Side chains at the interface of a minibinder and a VOC family protein

The target is a VOC family protein from Zooshikella, possibly a single domain of it: MIDHITLNVGNLEKSKLFYLSALAPLGLSAVQYLQNWTAIGKDNQPVLWIQQSTTTRPHLSLAFKAESQRQVDEFHTAAISAGGISHGKPENRQQESHSNRLSYSAFVLDPDGHIIEVFKPLE

The starting design is a minibinder of 88 residues: EEESEEEEAELTPEELKELVQFMKDTIKEFVKRSSDDSKAALAFAKNMIAFIKELAKKNSNNPEAQKELKKLAKEVDDFLDEALKALQ

The two are predicted to dock like this:
């Protein structure tokens, strides 16, 4: 079980804005601010650390589970509003990496080119 | 390396000005595009207020930035109030 992930970003404040906007629909918020990094999570439990770094490669691909298709739509809209680049509009997809599950998903590039997916499994 | 951390974490006045403008634009776009889902709007507003407060703390030595950040916080508070009314 992964406790948290640390993501290297080139501009901490710009990335804070992006993630705090894009992940707000999922109920995620800043749970700790430090000089060179910020913890984002839910119920005071850190899930994602974003850390100021001079090296942001290789790019990571992260996926967050949504509670509804509406949250997937809201994620994509909020991420784009905060300067993200769409990497896949909200739509039904089959996930090849895990039992070919059908899901409703969206993908956005963050300011450094990390790929952020939000998805809702379809039954 | 103490200096590299402070240099990497601090914004120049120009960078801070760009960030504040970017935040204004982000908030405007979110409000314009916001759904009738008051939960998402509430969550967004709370995240923005917390972020603005953190920025104000980090830039306490810049009166112009303090003034702009307080103005931005007021705009977000007004949006939050609207979202809370919609929940009732």

All structures and outcomes here are model predictions, so experiments might show different effects on binding.

Mutant 1 carries E5M and N47Y. Binder Glu5, in a loop, only grazes target Gln35, while Asn47, in helix 2, hydrogen bonds to the backbone of target Leu20 and Leu28 and lies against Leu20 and Ser29. Predicted binding is far weaker, and the starting design remains the running best. The model cannot place the mutant reliably on the target. A small amide suits hydrogen bonding to backbone, and a bulky tyrosine probably cannot reproduce that geometry, though the effect of E5M cannot be separated out.

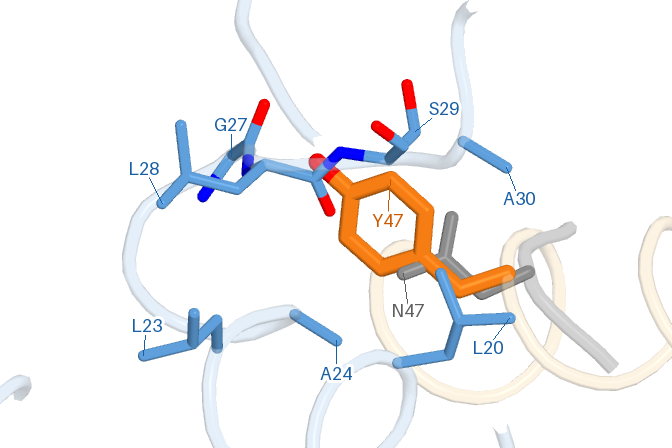
N47Y, overlaid on the earlier pose near target Leu20, Leu28 and Ser29, with the old side chain gray, the new one orange and target residues blue. Here and below, any dashes link polar atoms that lie close in one sampled model; the discussion ignores those that don't recur across predictions.

Mutant 2 combines E8Q and E54K. The binder's loop residue Glu8 brushes target Asn36 and Gln52. Glu54, in helix 2, forms a salt bridge with target Lys16, rests on Tyr33 and lies near the like charge of Glu13. The pair is expected to reduce affinity sharply and is dropped. No dependable pose emerges. A lysine at 54 would turn attraction to Lys16 into repulsion and might fit Tyr33 less well, but the loop edit may also contribute.

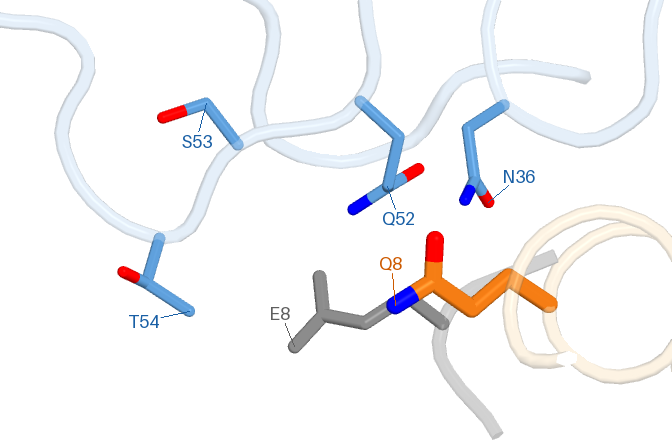
E8Q, overlaid on the earlier pose near target Asn36 and Gln52.

Mutant 3 makes the single edit A40K in helix 2, where the binder's alanine sits against target Glu74. By the model, this mutant is much less likely to bind, and Ala40 stays. Its placement on the target is uncertain. A lysine beside a glutamate looks attractive on paper, but a salt bridge needs room, and the likely explanation is that the two proteins come too close here for a long side chain.

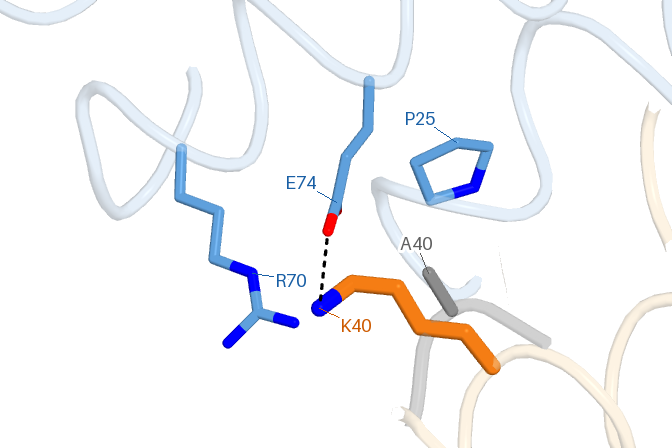
A40K with target Pro25, Arg70 and Glu74.

Mutant 4 has F51K, also in helix 2. The binder's Phe51 lies across target Lys16, Leu17 and Leu20. The edit is predicted to diminish binding greatly and is not kept. The model finds no convincing arrangement of the complex. The two leucines offer a hydrophobic surface, and lysine would probably cover it poorly while bringing a positive charge close to Lys16.

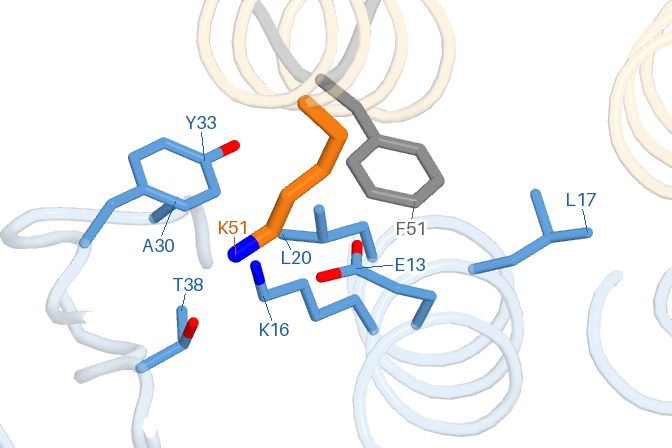
F51K, overlaid on the earlier pose near target Lys16, Leu17 and Leu20.

Mutant 5 pairs E29K with D37H. Binder Glu29, in helix 1, touches target Ser81. Asp37, in the loop between the helices, contacts target Arg70 and Glu74, forming a salt bridge with the first and facing a like charge in the second. Predicted binding is about the same, so the running best does not change. Lys29 still touches Ser81, while His37 makes no lasting contact. The salt bridge seems dispensable, perhaps because losing it also removes the repulsion from Glu74.

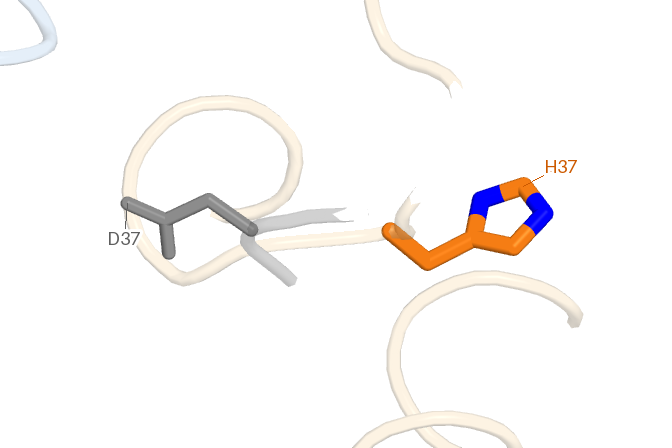
D37H, with no target residue near enough to be drawn.

Mutant 6 introduces L55E in helix 2, where the binder's leucine makes only glancing contact with target Glu13. Predicted binding falls steeply, and the edit is discarded. The new glutamate sits near the like charge of Glu13. Helix 1 changes too: Met23 leaves target Leu17, Thr26 loses its hydrogen bond to the backbone of Ser81, and Phe22 trades Gly83 for Ser81. Repulsion plausibly disturbs the fit, so even a position with little contact can be sensitive to charge.

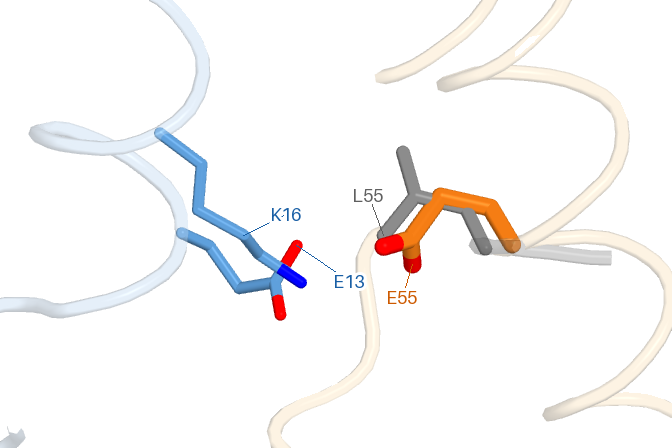
L55E with target Glu13 and Lys16.

Mutant 7 carries F30A and A40V. Binder Phe30, in helix 1, covers target Ala78, and Ala40 meets Glu74. These edits are expected to reduce affinity a great deal, and neither is retained. The mutant has no well-defined pose. Removing the ring probably leaves a gap over Ala78, while the branched valine may crowd the spot that did not accept lysine. Either could account for the loss.

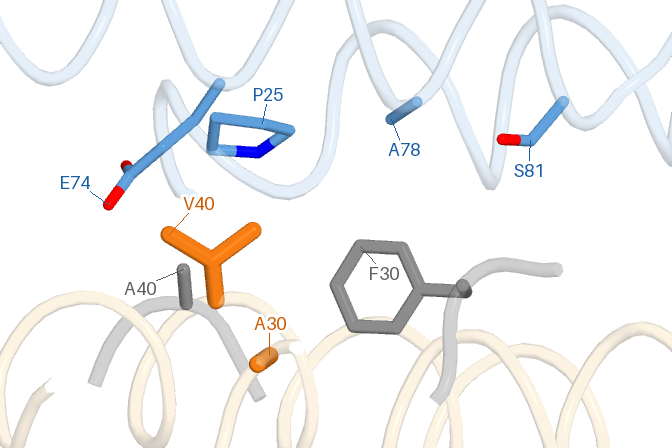
A40V and F30A with target Pro25, Glu74, Ala78 and Ser81.

Mutant 8 makes the edit F44Y, adding a hydroxyl to a helix 2 ring that rests on target Ser21. Predicted binding is weaker, so Phe44 stays. Tyr44 still touches Ser21 but gains no hydrogen bond to the target, and binder Leu11 loses its contact with target Glu13. The hydroxyl may be awkward to accommodate without a partner, although the contacts do not settle the cause.

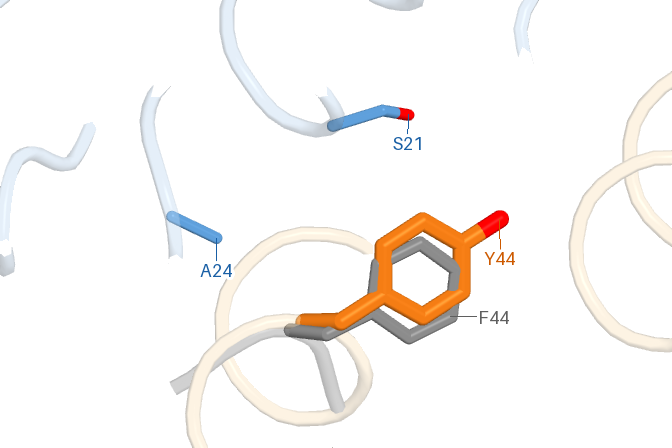
F44Y with target Ser21 and Ala24.

Mutant 9 combines E29D and F44L, at the binder positions that touch target Ser81 and Ser21, respectively. The model sees essentially no change in binding, and the starting design remains the running best. Asp29 adds a hydrogen bond to Ser81, and Leu44 reaches Ala24 as well as Ser21. Elsewhere, binder Phe30 gains target Thr77 and Phe22 loses Gly83. Position 44 appears to need a nonpolar side chain more than an aromatic one, though the two edits could be offsetting each other.

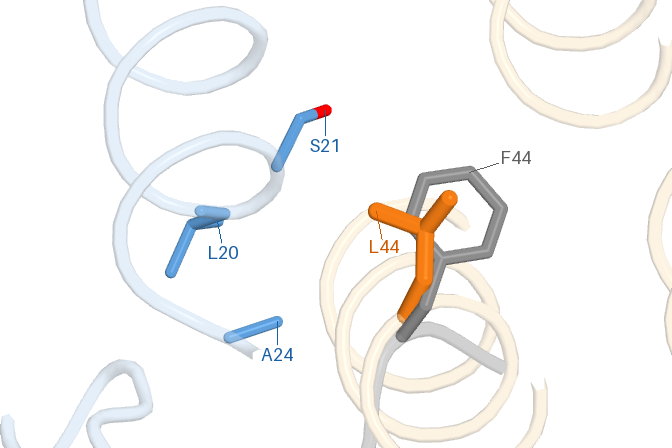
F44L with target Leu20, Ser21 and Ala24.

Mutant 10 has A40R alone, again replacing the binder alanine that faces target Glu74. Arginine is predicted to diminish binding severely and is not carried forward. The model cannot settle on a position for the binder. As with lysine, the opportunity to pair with Glu74 does not appear to compensate for the added bulk.

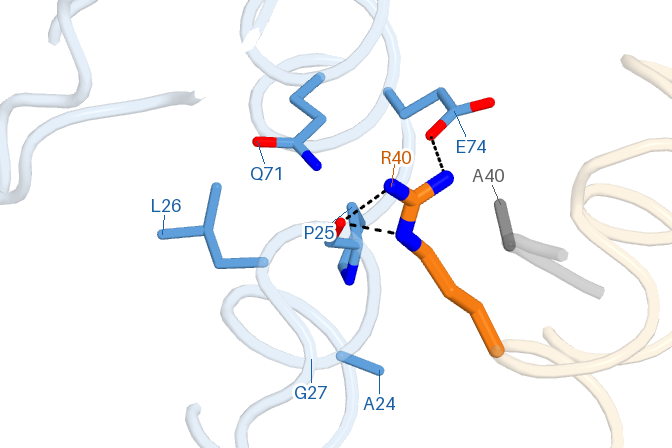
A40R with target Ala24, Pro25, Gln71 and Glu74.

Mutant 11 joins A40D and N47D. Binder Ala40 lies against target Glu74, and Asn47 hydrogen bonds to the backbone of Leu20 and Leu28. This mutant is far less likely to bind, by the model, and is set aside. No trustworthy pose is found. Aspartate at 40 would add both size and a like charge next to Glu74. At 47 it keeps the shape of asparagine but cannot donate hydrogen bonds to backbone carbonyls. Both explanations are plausible, and this mutant cannot distinguish them.

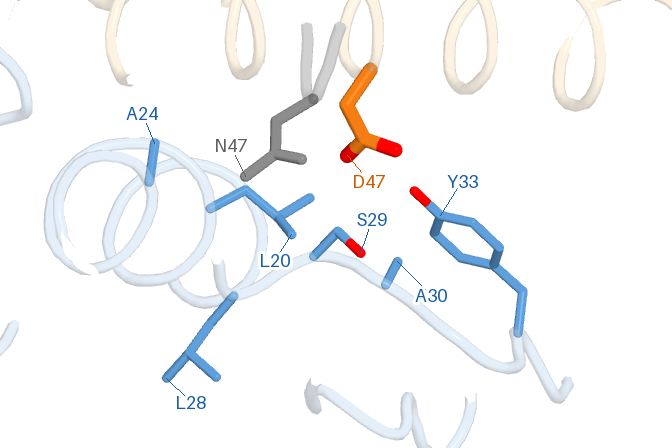
N47D, overlaid on the earlier pose near target Leu20, Leu28 and Ser29.

Mutant 12 carries E8R and E54V. Binder Glu8 skims target Asn36 and Gln52, while Glu54 pairs with Lys16 and touches Tyr33, close to Glu13. Predicted binding is much weaker, leaving the running best as it is. Arg8 has no consistent target contact, and Val54 keeps Tyr33 but loses the salt bridge. That loss may matter, and valine is also a poor helix former. However, mutant 2 changes the same two positions, so neither mutant isolates position 54.

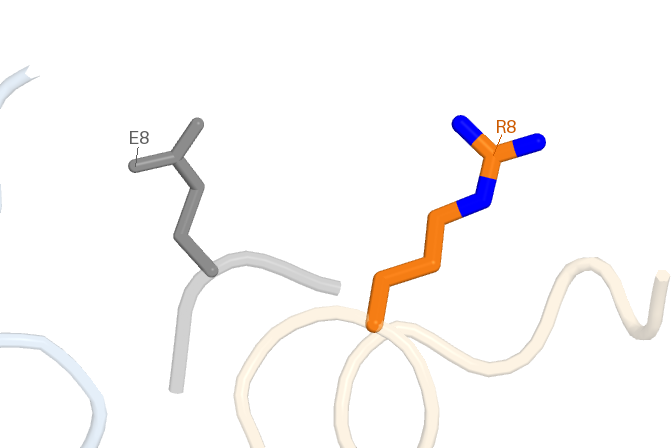
E8R, with no target residue within drawing range.

Mutant 13 makes the edit L42I in helix 2, at a binder residue with no persistent target contact. The edit is expected to enhance affinity, and this mutant becomes the running best. Ile42 does not engage the target either, so its contacts do not explain the gain. It might subtly adjust the helix that presents the neighboring Ala43 and Phe44.

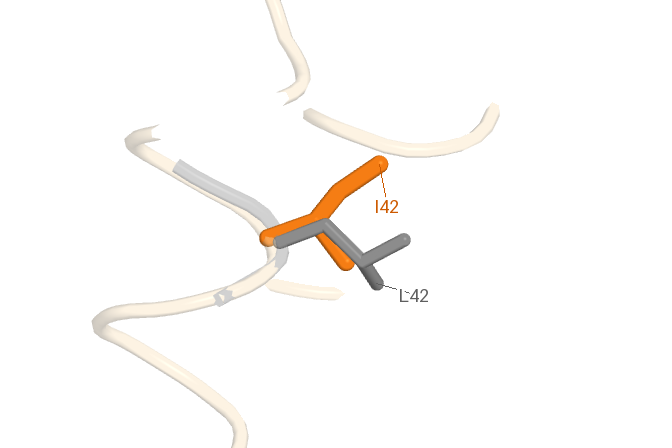
L42I, with no target residue close enough to be shown.

Mutant 14 adds F51L to the running best, in which binder Phe51 touches target Glu13, Lys16, Leu17 and Leu20. Predicted binding holds about level, and the edit is not adopted. Leu51 gives up Glu13 but keeps Lys16, Leu17 and Leu20. Taken with F51K, this suggests that the position needs hydrophobic cover for the target's leucines and that an aromatic ring is optional.

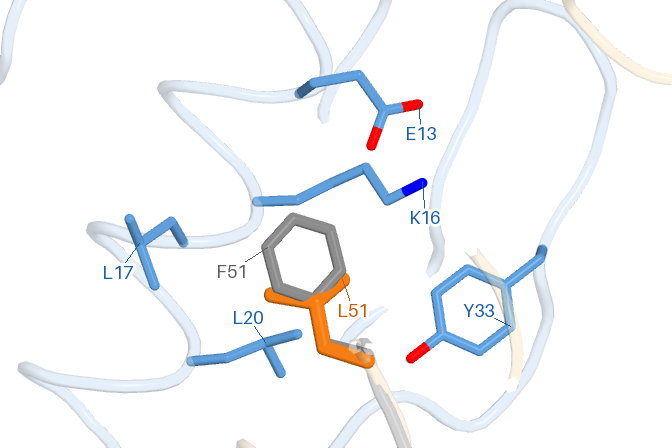
F51L with target Glu13, Lys16, Leu17 and Leu20.

Mutant 15 adds E5L and L19H to the running best. Binder Glu5 is in marginal contact with target Gln35, and Leu19, in helix 1, touches Glu13 in the starting complex. Together the edits are predicted to boost binding, and both join L42I in the new running best. Leu5 has no stable target contact, while His19 lies against Leu17 and the binder shifts its pose. Binder Phe22 and Met23 leave Leu17, Thr26 exchanges packing against Ser81 for a hydrogen bond to it and meets Ala78, and Phe30 reaches Pro25. The gain may come from this reseating of helix 1, but neither edit can be credited alone.

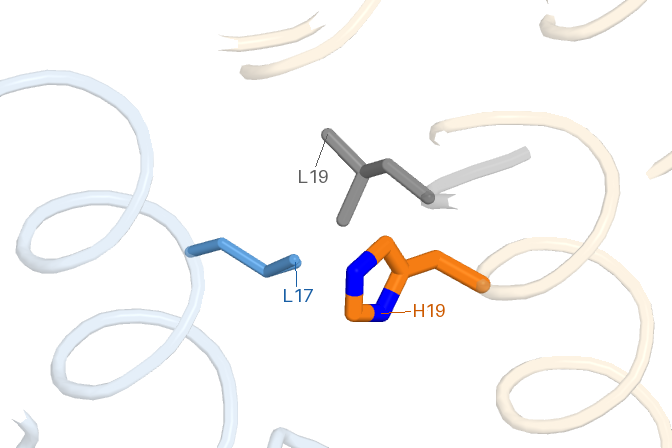
L19H with target Leu17.

Mutant 16 adds R33N and S34F. In the running best, binder Arg33 of helix 1 hydrogen bonds to target Thr77, and Ser34, in the following loop, just grazes Arg70. The pair is expected to reduce affinity substantially and is dropped. Asn33 touches Thr77 without the hydrogen bond, and Phe34 lies against Glu74, Thr77 and Ala78. The pose shifts again: binder His19 gains Glu13, and Phe22 and Met23 return to Leu17, but Thr26 loses Ala78 and its bond to Ser81, and Phe30 loses Pro25. The new ring, the shorter side chain at 33 or both seem to undo the seating of helix 1, which the added contacts do not make up for.

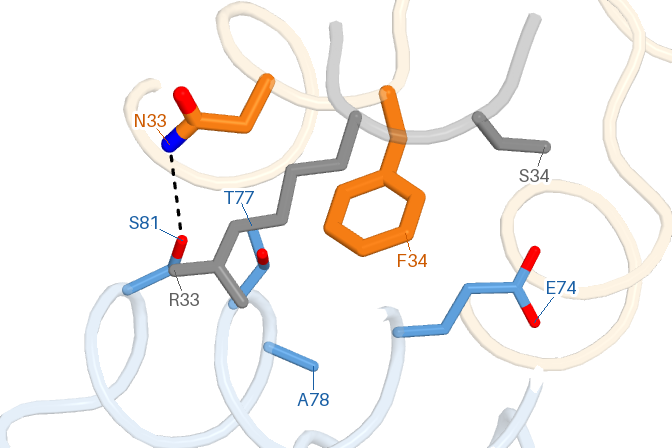
R33N and S34F with target Glu74, Thr77, Ala78 and Ser81.

Mutant 17 adds S34E and E54W to the running best. Binder Ser34 lightly touches target Arg70, and Glu54 now contacts only Tyr33. By the model, binding becomes much less likely, and neither edit is kept. The complex has no reliable pose. Glu34 could bring a like charge toward Glu74, and tryptophan may be too large beside Tyr33. Since the running best already lacks the salt bridge from Glu54 to Lys16, losing that bridge cannot be the explanation here.

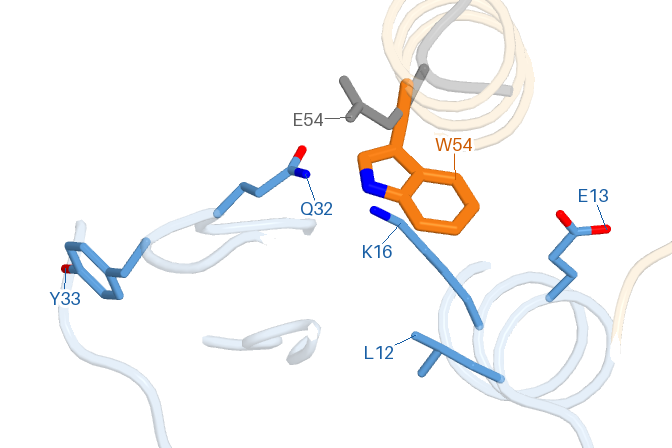
E54W with target Glu13, Lys16 and Tyr33.

The best design overall is mutant 15, which carries E5L, L19H and L42I. Its predicted binding is far stronger than that of the starting design, and its interface is modelled with confidence. Its sequence is: EEESLEEEAELTPEELKEHVQFMKDTIKEFVKRSSDDSKAAIAFAKNMIAFIKELAKKNSNNPEAQKELKKLAKEVDDFLDEALKALQ

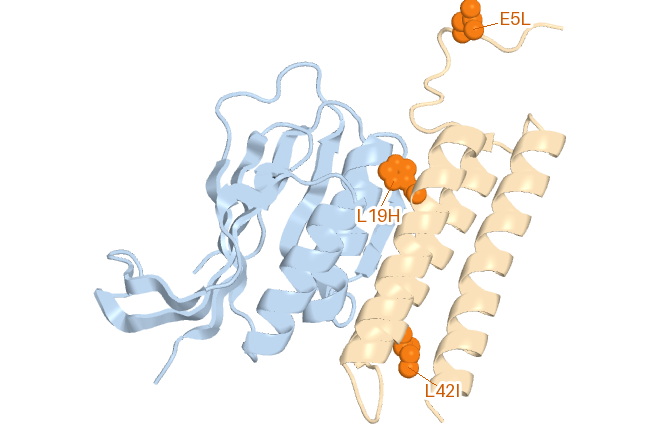
The whole final complex, with the target pale blue, the binder pale orange and the side chains that differ from the start as orange spheres.

For this target, the predictions favor a binder whose helix 2 lays nonpolar side chains over target Leu17, Leu20, Ser21 and Ala24. Binder Phe44, Met48 and Phe51 supply that cover, with leucine tolerated at 51 and apparently at 44. Beside them, Asn47 hydrogen bonds to the target backbone, Ala40 provides a small side chain against Glu74, Glu54 rests on Tyr33, and Lys58 pairs with Glu13. On helix 1, the favored arrangement has His19 at target Leu17, hydrogen bonds from Thr26 to Ser81 and from Arg33 to Thr77, and the ring of Phe30 spanning Pro25, Glu74, Thr77 and Ala78. Away from the interface, isoleucine is preferred to leucine at 42, while positions 29 and 37 appear permissive.

The predictions most clearly disfavor long, charged side chains at binder position 40, lysine at 51 and glutamate at 55, with a smaller penalty for tyrosine at 44. Replacements at 8, 30, 33, 34, 47 and 54 also fare poorly, though only in paired edits, so the case for preserving each is less certain. Overall, the model favors close nonpolar contact and well-placed hydrogen bonds over extra bulk or a charge added simply because an opposite charge lies nearby.